# A minibinder against a Lactobacillus cupredoxin-like domain

Target, an EfeO-type cupredoxin-like domain-containing protein from Lactobacillus (possibly one domain of it): MFFSNKQKQTIVVDKGYEPSEIHFKQGKPAEITFKVKTDNACLREVDFKSLDQKMDLFAPGKHQIAIPTDQKGEIPFVCGMDMFHGKIVVD

Starting minibinder, 83 residues: SLRRLVERAARRIRRMSPREAIRLAGRVQRILGRHLSERSREEFEENFERMIDLYRSGRWSDEEFKEKLIKHLRLILEVVRAQ

Folding the sequences together gives this model.
């Protein structure tokens, strides 16, 4: 029996991000999966500026990103138009 | 063509006040919206209003806001051309 310690959160992308605030515990691996339910081009791109990572949510494949949890704090993410915001809280 | 309409609007927006740019962008959005599904049109309209609210709350400078308006119109055009 496999036992996973990875913290996982799915973010639904429709009229923004749901949920838009995610909490992960420090020191355990974390991953976010974006589940796209819109063809709204304003939500095509998500930008984790503090991680220097951008994602094209309309590209084929899974939209997953590993989140660093070695330090407590907030990791914001925004859409490509800087209109829809979310944040990850590592605590 | 709709592409020429958007690009002419972009050039004008760069020379306009933000208030004038909002009015022009709104008119171009209405024209482009005739070629969108109802759902897409409503989403772009909601995003347009949110963009204006964010600008008025101080999120962007005048010049940043005007570039966002141009990007918005180009995104609408992109969706129109993909249909």
């Amino acid at each position: 029996m496999f036992f996973s310690n990875k913290q996982k959160q799915t973010i639904v992308v429709d009229k923004g991000y749901e949920p838009s605030e995610i909490h992960f515990k420090q020191g355990k691996p974390a991953e976010i999966t974006f589940k796209v339910k819109t063809d709204n081009a304003c939500l095509r791109e998500v930008d984790f500026k503090s991680l220097d990572q951008k994602m094209d949510l309309f590209a084929p494949g899974k939209h997953q990103i590993a989140i660093p949890t070695d330090q407590k704090g907030e990791i914001p993410f925004v859409c490509g138009m800087d209109m829809f915001h979310g944040k990850i809280v590592v605590d | 063509s709709l592409r020429r309409l958007v690009e002419r609007a972009a050039r004008r927006i760069r020379r306009m006040s933000p208030r004038e740019a909002i009015r022009l962008a709104g008119r171009v959005q209405r024209i482009l919206g005739r070629h969108l599904s109802e759902r897409s049109r409503e989403e772009f309209e909601e995003n347009f209003e949110r963009m204006i609210d964010l600008y008025r709350s101080g999120r962007w400078s005048d010049e940043e806001f005007k570039e966002k308006l141009i990007k918005h119109l180009r995104l609408i055009l992109e969706v129109v051309r993909a249909q």

The site lay mainly on two target loops. One ran through D39, N40, A41 and C42, and the other through G80, M81, D82, M83 and F84. Together they offered a sulfur-rich, nonpolar surface interspersed with polar groups, and the binder met them with helix 3, helix 4 and the connecting loop. All structures and binding outcomes here were predicted by computer, and none was measured.

Each mutant was built on the incumbent, the best design up to that point, and compared with it. Substitutions always refer to the binder.

## Around the target's methionines

L54F/K68F replaced a helix 3 leucine that rested on target M83 and a helix 4 lysine that only grazed target M81 and D82. The predicted call was reduced binding. The mutant had no reliable docked arrangement, so its contacts could not explain the result. Two rigid rings may have been hard to accommodate.

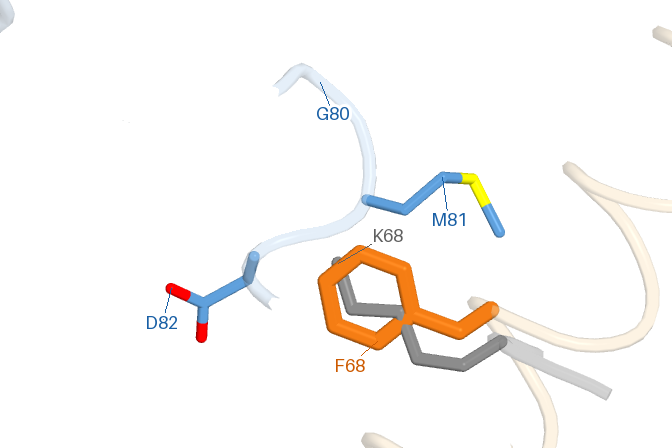
K68F beside target G80, M81 and D82, with the old side chain in gray, the new one in orange and target residues in blue. Here and below, any dashes link polar atoms that lie close in one sampled model; the text goes by what most predictions agree on, which may be fewer bonds.

G26A/K68L changed the same lysine, along with a helix 2 glycine that had no lasting contact with the target. Against the incumbent, this mutant won on predicted affinity and was carried forward. L68 packed against target M81, as did binder M51, while A26 stayed out of the interface. Leucine probably suited the methionine better than a charged lysine had, although alanine could also have helped by steadying its helix.

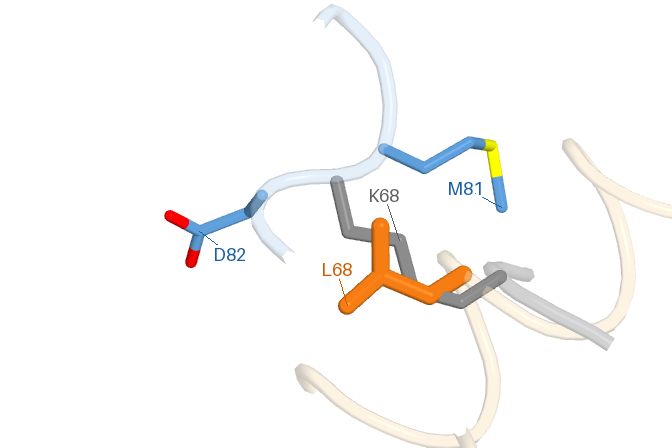
K68L with target M81 and D82.

R39Y/L54I altered two helix 3 residues: the arginine that formed a salt bridge with target D39, and the leucine on target M83. The pair greatly weakened predicted affinity for the target, and no trustworthy pose emerged. Tyrosine could not supply the positive charge, and β-branched isoleucine is less at ease in a helix than leucine, but either explanation remained conjecture.

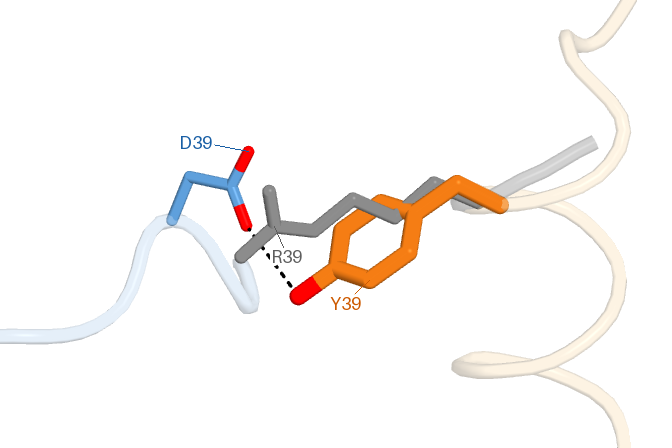
R39Y with target D39.

N47F/M51F fell in the middle of helix 3. N47 had hydrogen-bonded to target N40 and lain against C42 and M83, and M51 had touched target M81 and M83. The prediction was a large reduction in binding. F47 kept the packing and reached target F84 but lacked the hydrogen bond, while F51 touched only M81. Binder R39 also lost its salt bridge, and binder W60 its contact with M83. These more distant losses suggested that the added bulk had shifted the binder.

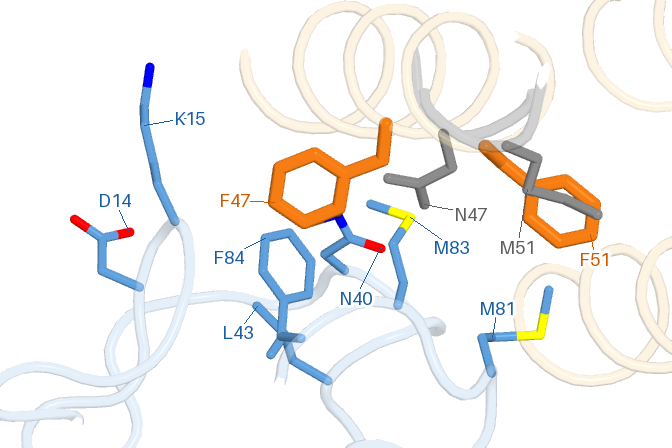
N47F/M51F with target residues including N40, M81, M83 and F84.

## The binder's loop and the edges of the site

W60Y/V79A replaced the loop tryptophan, which hydrogen-bonded to target D82 and packed on D82 and M83, and a helix 4 valine that just brushed target A41. The mutant lost to the incumbent on predicted affinity by a wide margin. Y60 still lay on D82 and bonded to its backbone, but no longer reached M83, and A79 made no stable contact.

Elsewhere, binder R50 gained a bond to the target's M83 backbone and binder L75 a contact with M81. However, the binder lost R39's salt bridge, M51's contact with M81 and R59's bond to the D82 backbone. The smaller ring may have let the loop settle differently, though V79A could have contributed.

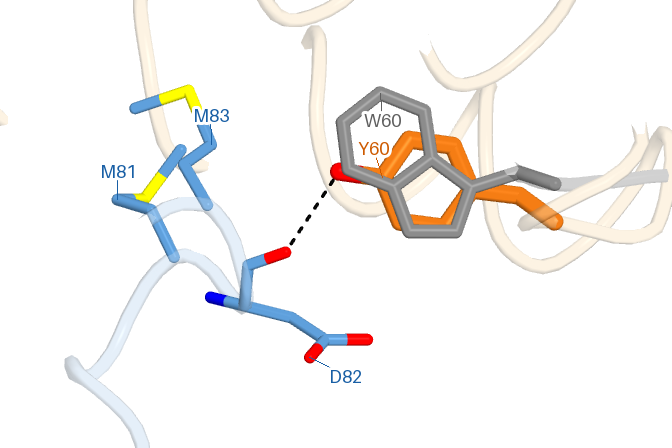
W60Y with target M81, D82 and M83.

E43N/L75Y changed a helix 3 glutamate that touched target N40 while sitting close to the like-charged D39, and a helix 4 leucine that covered target A41 and C42. Together they weakened predicted affinity. N43 hydrogen-bonded to D39 and stayed on N40, Y75 kept the leucine's partners, and binder R39 now packed against D39 too. These contacts looked favorable and did not account for the decline.

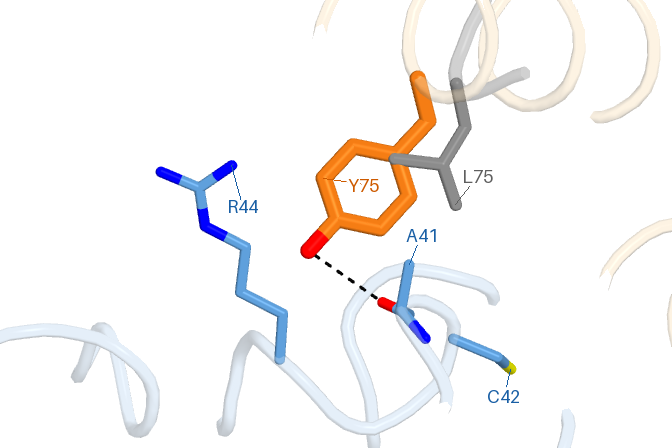
L75Y with target A41, C42 and R44.

L54K/E78A replaced the leucine on target M83 and the helix 4 glutamate that paired with target R44. Binding was predicted to fall sharply. K54 still packed on M83 and bonded to its backbone, but A78 had no steady partner. Binder N47 slipped off M83, and binder R59 lost its bond to the target's D82 backbone. Losing a salt bridge and placing a charge against a methionine were both plausible costs.

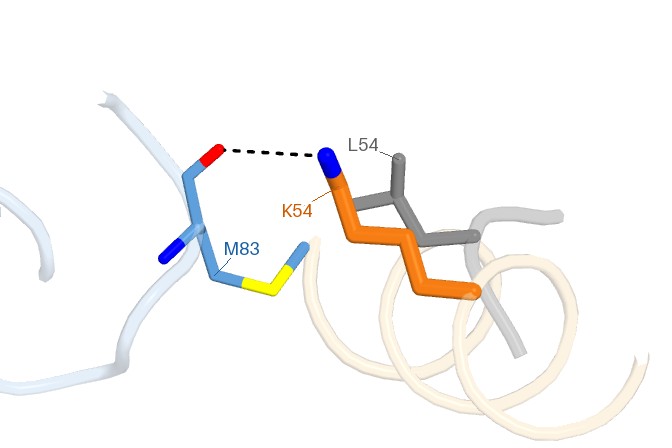
L54K with target M83.

L54V/E78W changed the same two residues, the partners of target M83 and R44. Against the incumbent, this mutant lost heavily on predicted affinity. V54 made no consistent target contact, presumably because it was too short, and W78 lay against R44 without offering a complementary charge. Since both positions had changed in both mutants, their individual importance stayed unresolved.

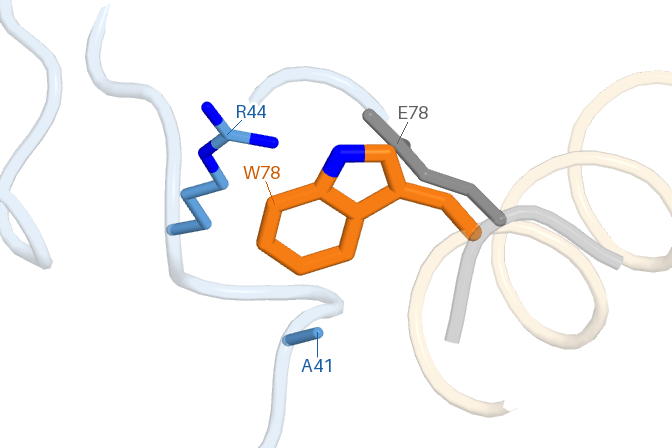
E78W with target A41 and R44.

## The helix faces along both target loops

R50V/V79L replaced a helix 3 arginine that lay across target M83 and F84, and the valine at the fringe of target A41. The combination lowered predicted affinity for the target. V50 kept M83 but lost F84, and L79 found no lasting contact, although binder L75 picked up target M81. Position 50 seemed to need a longer side chain to span both of its partners.

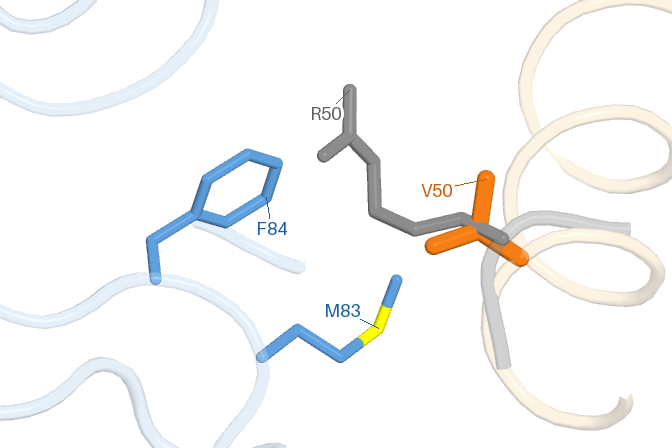
R50V with target M83 and F84.

L68Q/K71R changed two helix 4 residues that packed on target M81, with K71 also bonding to the target's G80 backbone. The predicted call was much weaker binding. R71 reproduced the lysine's contacts, whereas Q68 traded packing for a hydrogen bond to the M81 backbone, and binder M51 lost touch with M81. Poorer nonpolar coverage of that methionine was the likeliest cause, though the arginine could not be cleared.

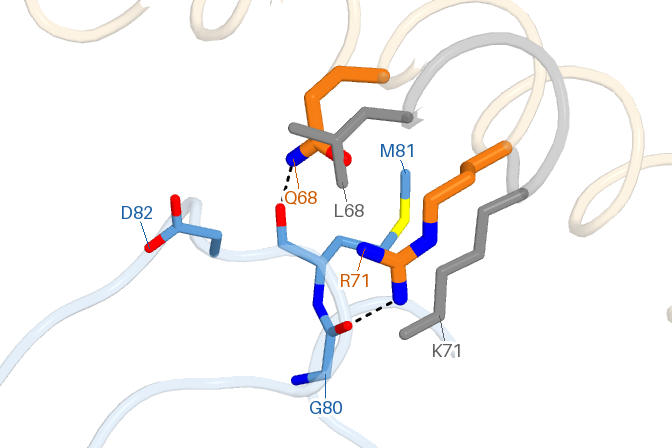
L68Q/K71R with target G80, M81 and D82.

E43L/R50M replaced the glutamate beside target D39 and N40 and the arginine over target M83 and F84. This mutant beat the incumbent on predicted affinity and took its place. L43 packed on D39 and N40 with no charge repulsion, and M50 retained both M83 and F84. Methionine plausibly provided the reach that valine had lacked, without arginine's charge. The gain could not be divided between the two substitutions.

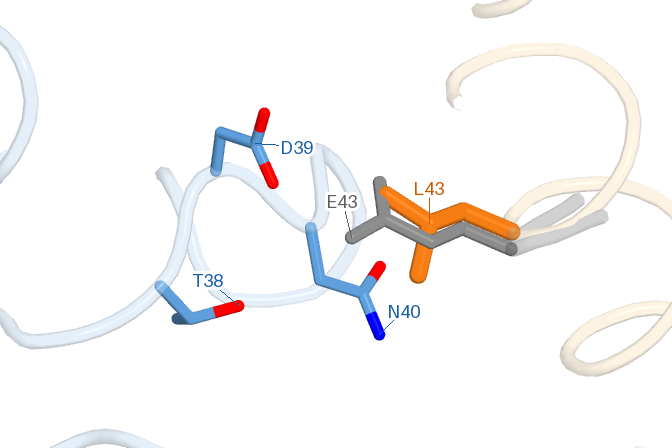
E43L with target T38, D39 and N40.

## Near the target's aspartates

R39W/L43E replaced the arginine paired with target D39 and the newly installed leucine on target D39 and N40. The change weakened predicted affinity. W39 made only glancing contact with D39, and E43 again touched N40 with its charge close to the aspartate. D39 had thus lost a positive partner and gained a negative neighbor, a reasonable electrostatic explanation for the drop.

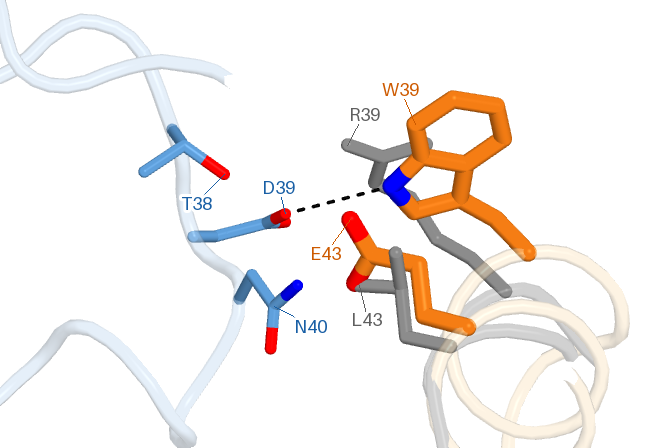
R39W/L43E with target T38, D39 and N40.

L43K/W60Y changed that leucine on target D39 and N40 together with the tryptophan on target D82 and M83. Predicted binding was greatly reduced, and the binder could not be placed with confidence. Lysine might have been expected to suit D39, but no contacts were available to show whether it did. Both mutants containing W60Y had fared very poorly, which cast suspicion on that substitution without isolating it.

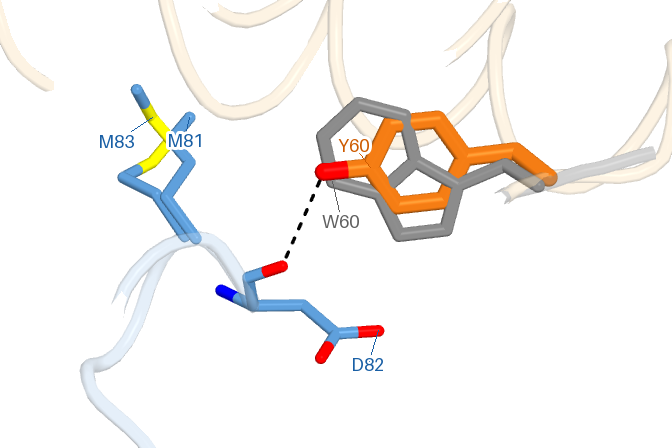
W60Y with target M81, D82 and M83.

L43H/L68K replaced the leucine on target D39 and N40 and the leucine on target M81. Against the incumbent, the mutant lost on predicted affinity. H43 hydrogen-bonded to D39 and remained on N40, but K68 once more only skimmed M81 and D82, and binder F44 lost a contact with target A41. As with Q68, a polar residue seemed to leave M81 poorly covered. As with N43, a bond to D39 came without a net gain.

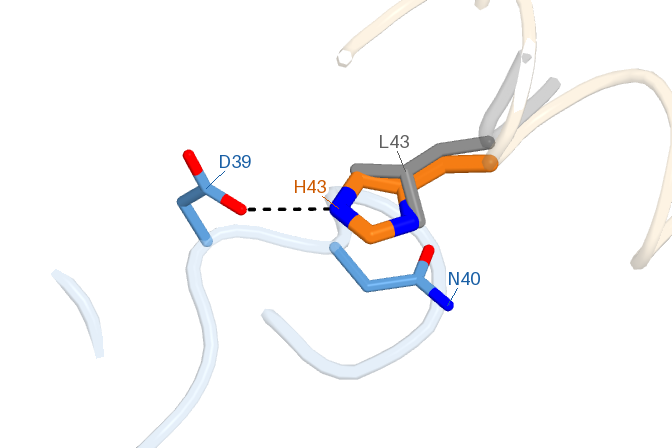
L43H with target D39 and N40.

## Around target C42 and M81

F44Y/H72F changed a helix 3 phenylalanine, by then resting on target A41, and a helix 4 histidine that scarcely reached target M81. The pair improved predicted affinity for the target, and the mutant became the incumbent. Y44 hydrogen-bonded to the target backbone at D39 and A41 while packing on A41 and C42. F72 packed on C42 and M81, and binder R59 gave up a hydrogen bond to target H85. The new hydroxyl probably anchored the ring at 44, while the phenyl ring at 72 suited the sulfur-containing side chains. Either or both could have produced the gain.

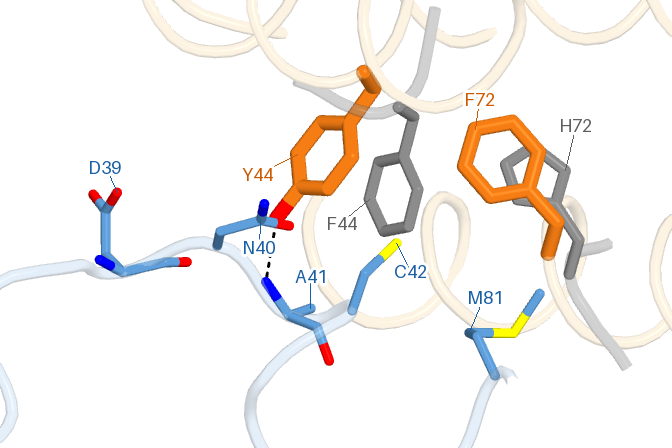
F44Y/H72F with target D39, N40, A41, C42 and M81.

K71E/F72L replaced the lysine that bonded to the target's G80 backbone and touched M81, and the phenylalanine on target C42 and M81. The predicted call was a steep loss of binding. E71 stayed on M81 but lost the hydrogen bond, consistent with a carboxylate being unable to donate to a backbone carbonyl. L72 hardly reached either partner, and binder N47 lost target M83. Both the missing donor and the smaller side chain probably mattered.

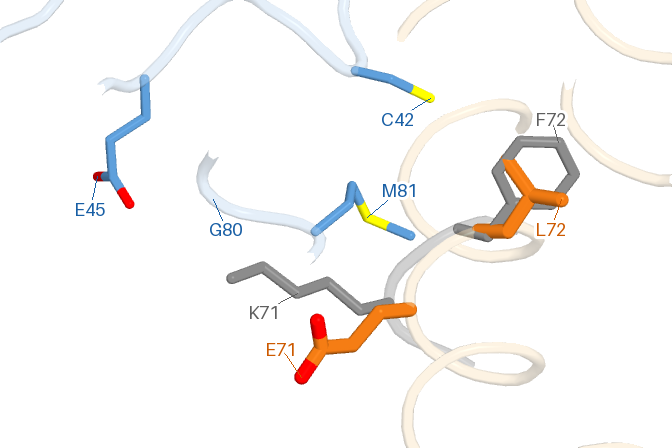
K71E/F72L with target C42, E45, G80 and M81.

## What the target wanted

The best design carried G26A/E43L/F44Y/R50M/K68L/H72F. It was predicted to bind far better than the start, with a confidently modelled interface.

Final sequence: SLRRLVERAARRIRRMSPREAIRLAARVQRILGRHLSERSRELYEENFEMMIDLYRSGRWSDEEFKELLIKFLRLILEVVRAQ

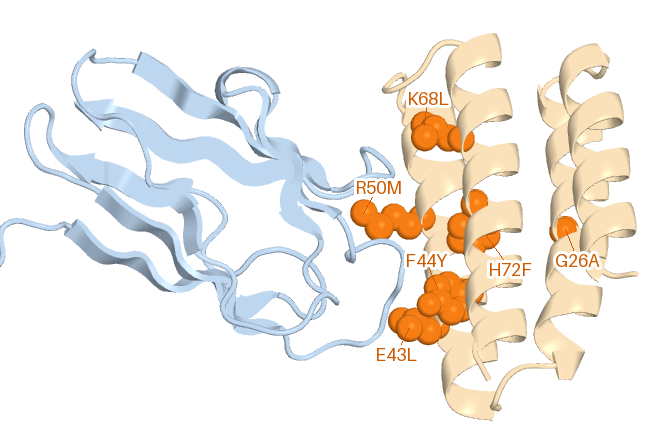
The final complex, with the target in pale blue, the binder in pale orange and the side chains that differ from the start as orange spheres.

Because substitutions came in pairs, each preference for a single position was an inference. The predictions favored close nonpolar coverage of the target's methionines. Binder M51, L68, F72 and L75 surrounded target M81, with F72 also on C42. Binder M50, M51 and L54 covered target M83, with M50 long enough to reach F84.

They also favored keeping particular polar partners. Along one target loop, these were a positive binder R39 for D39, binder N47 for N40 and the binder's Y44 hydroxyl for the backbone, with an uncharged L43 alongside. Along the other, they were binder K71 for the G80 backbone, W60 for D82 and R59 for the D82 and M83 backbone. Binder E78 was worth retaining too, though its salt bridge to target R44 was not among the final contacts.

The predictions argued against an acid near target D39, polar residues at binder position 68, phenylalanines at 47 and 51 together, and smaller side chains at 50, 54, 60 or 72. Above all, they gave no support to trading a well-fitted nonpolar contact for an extra hydrogen bond.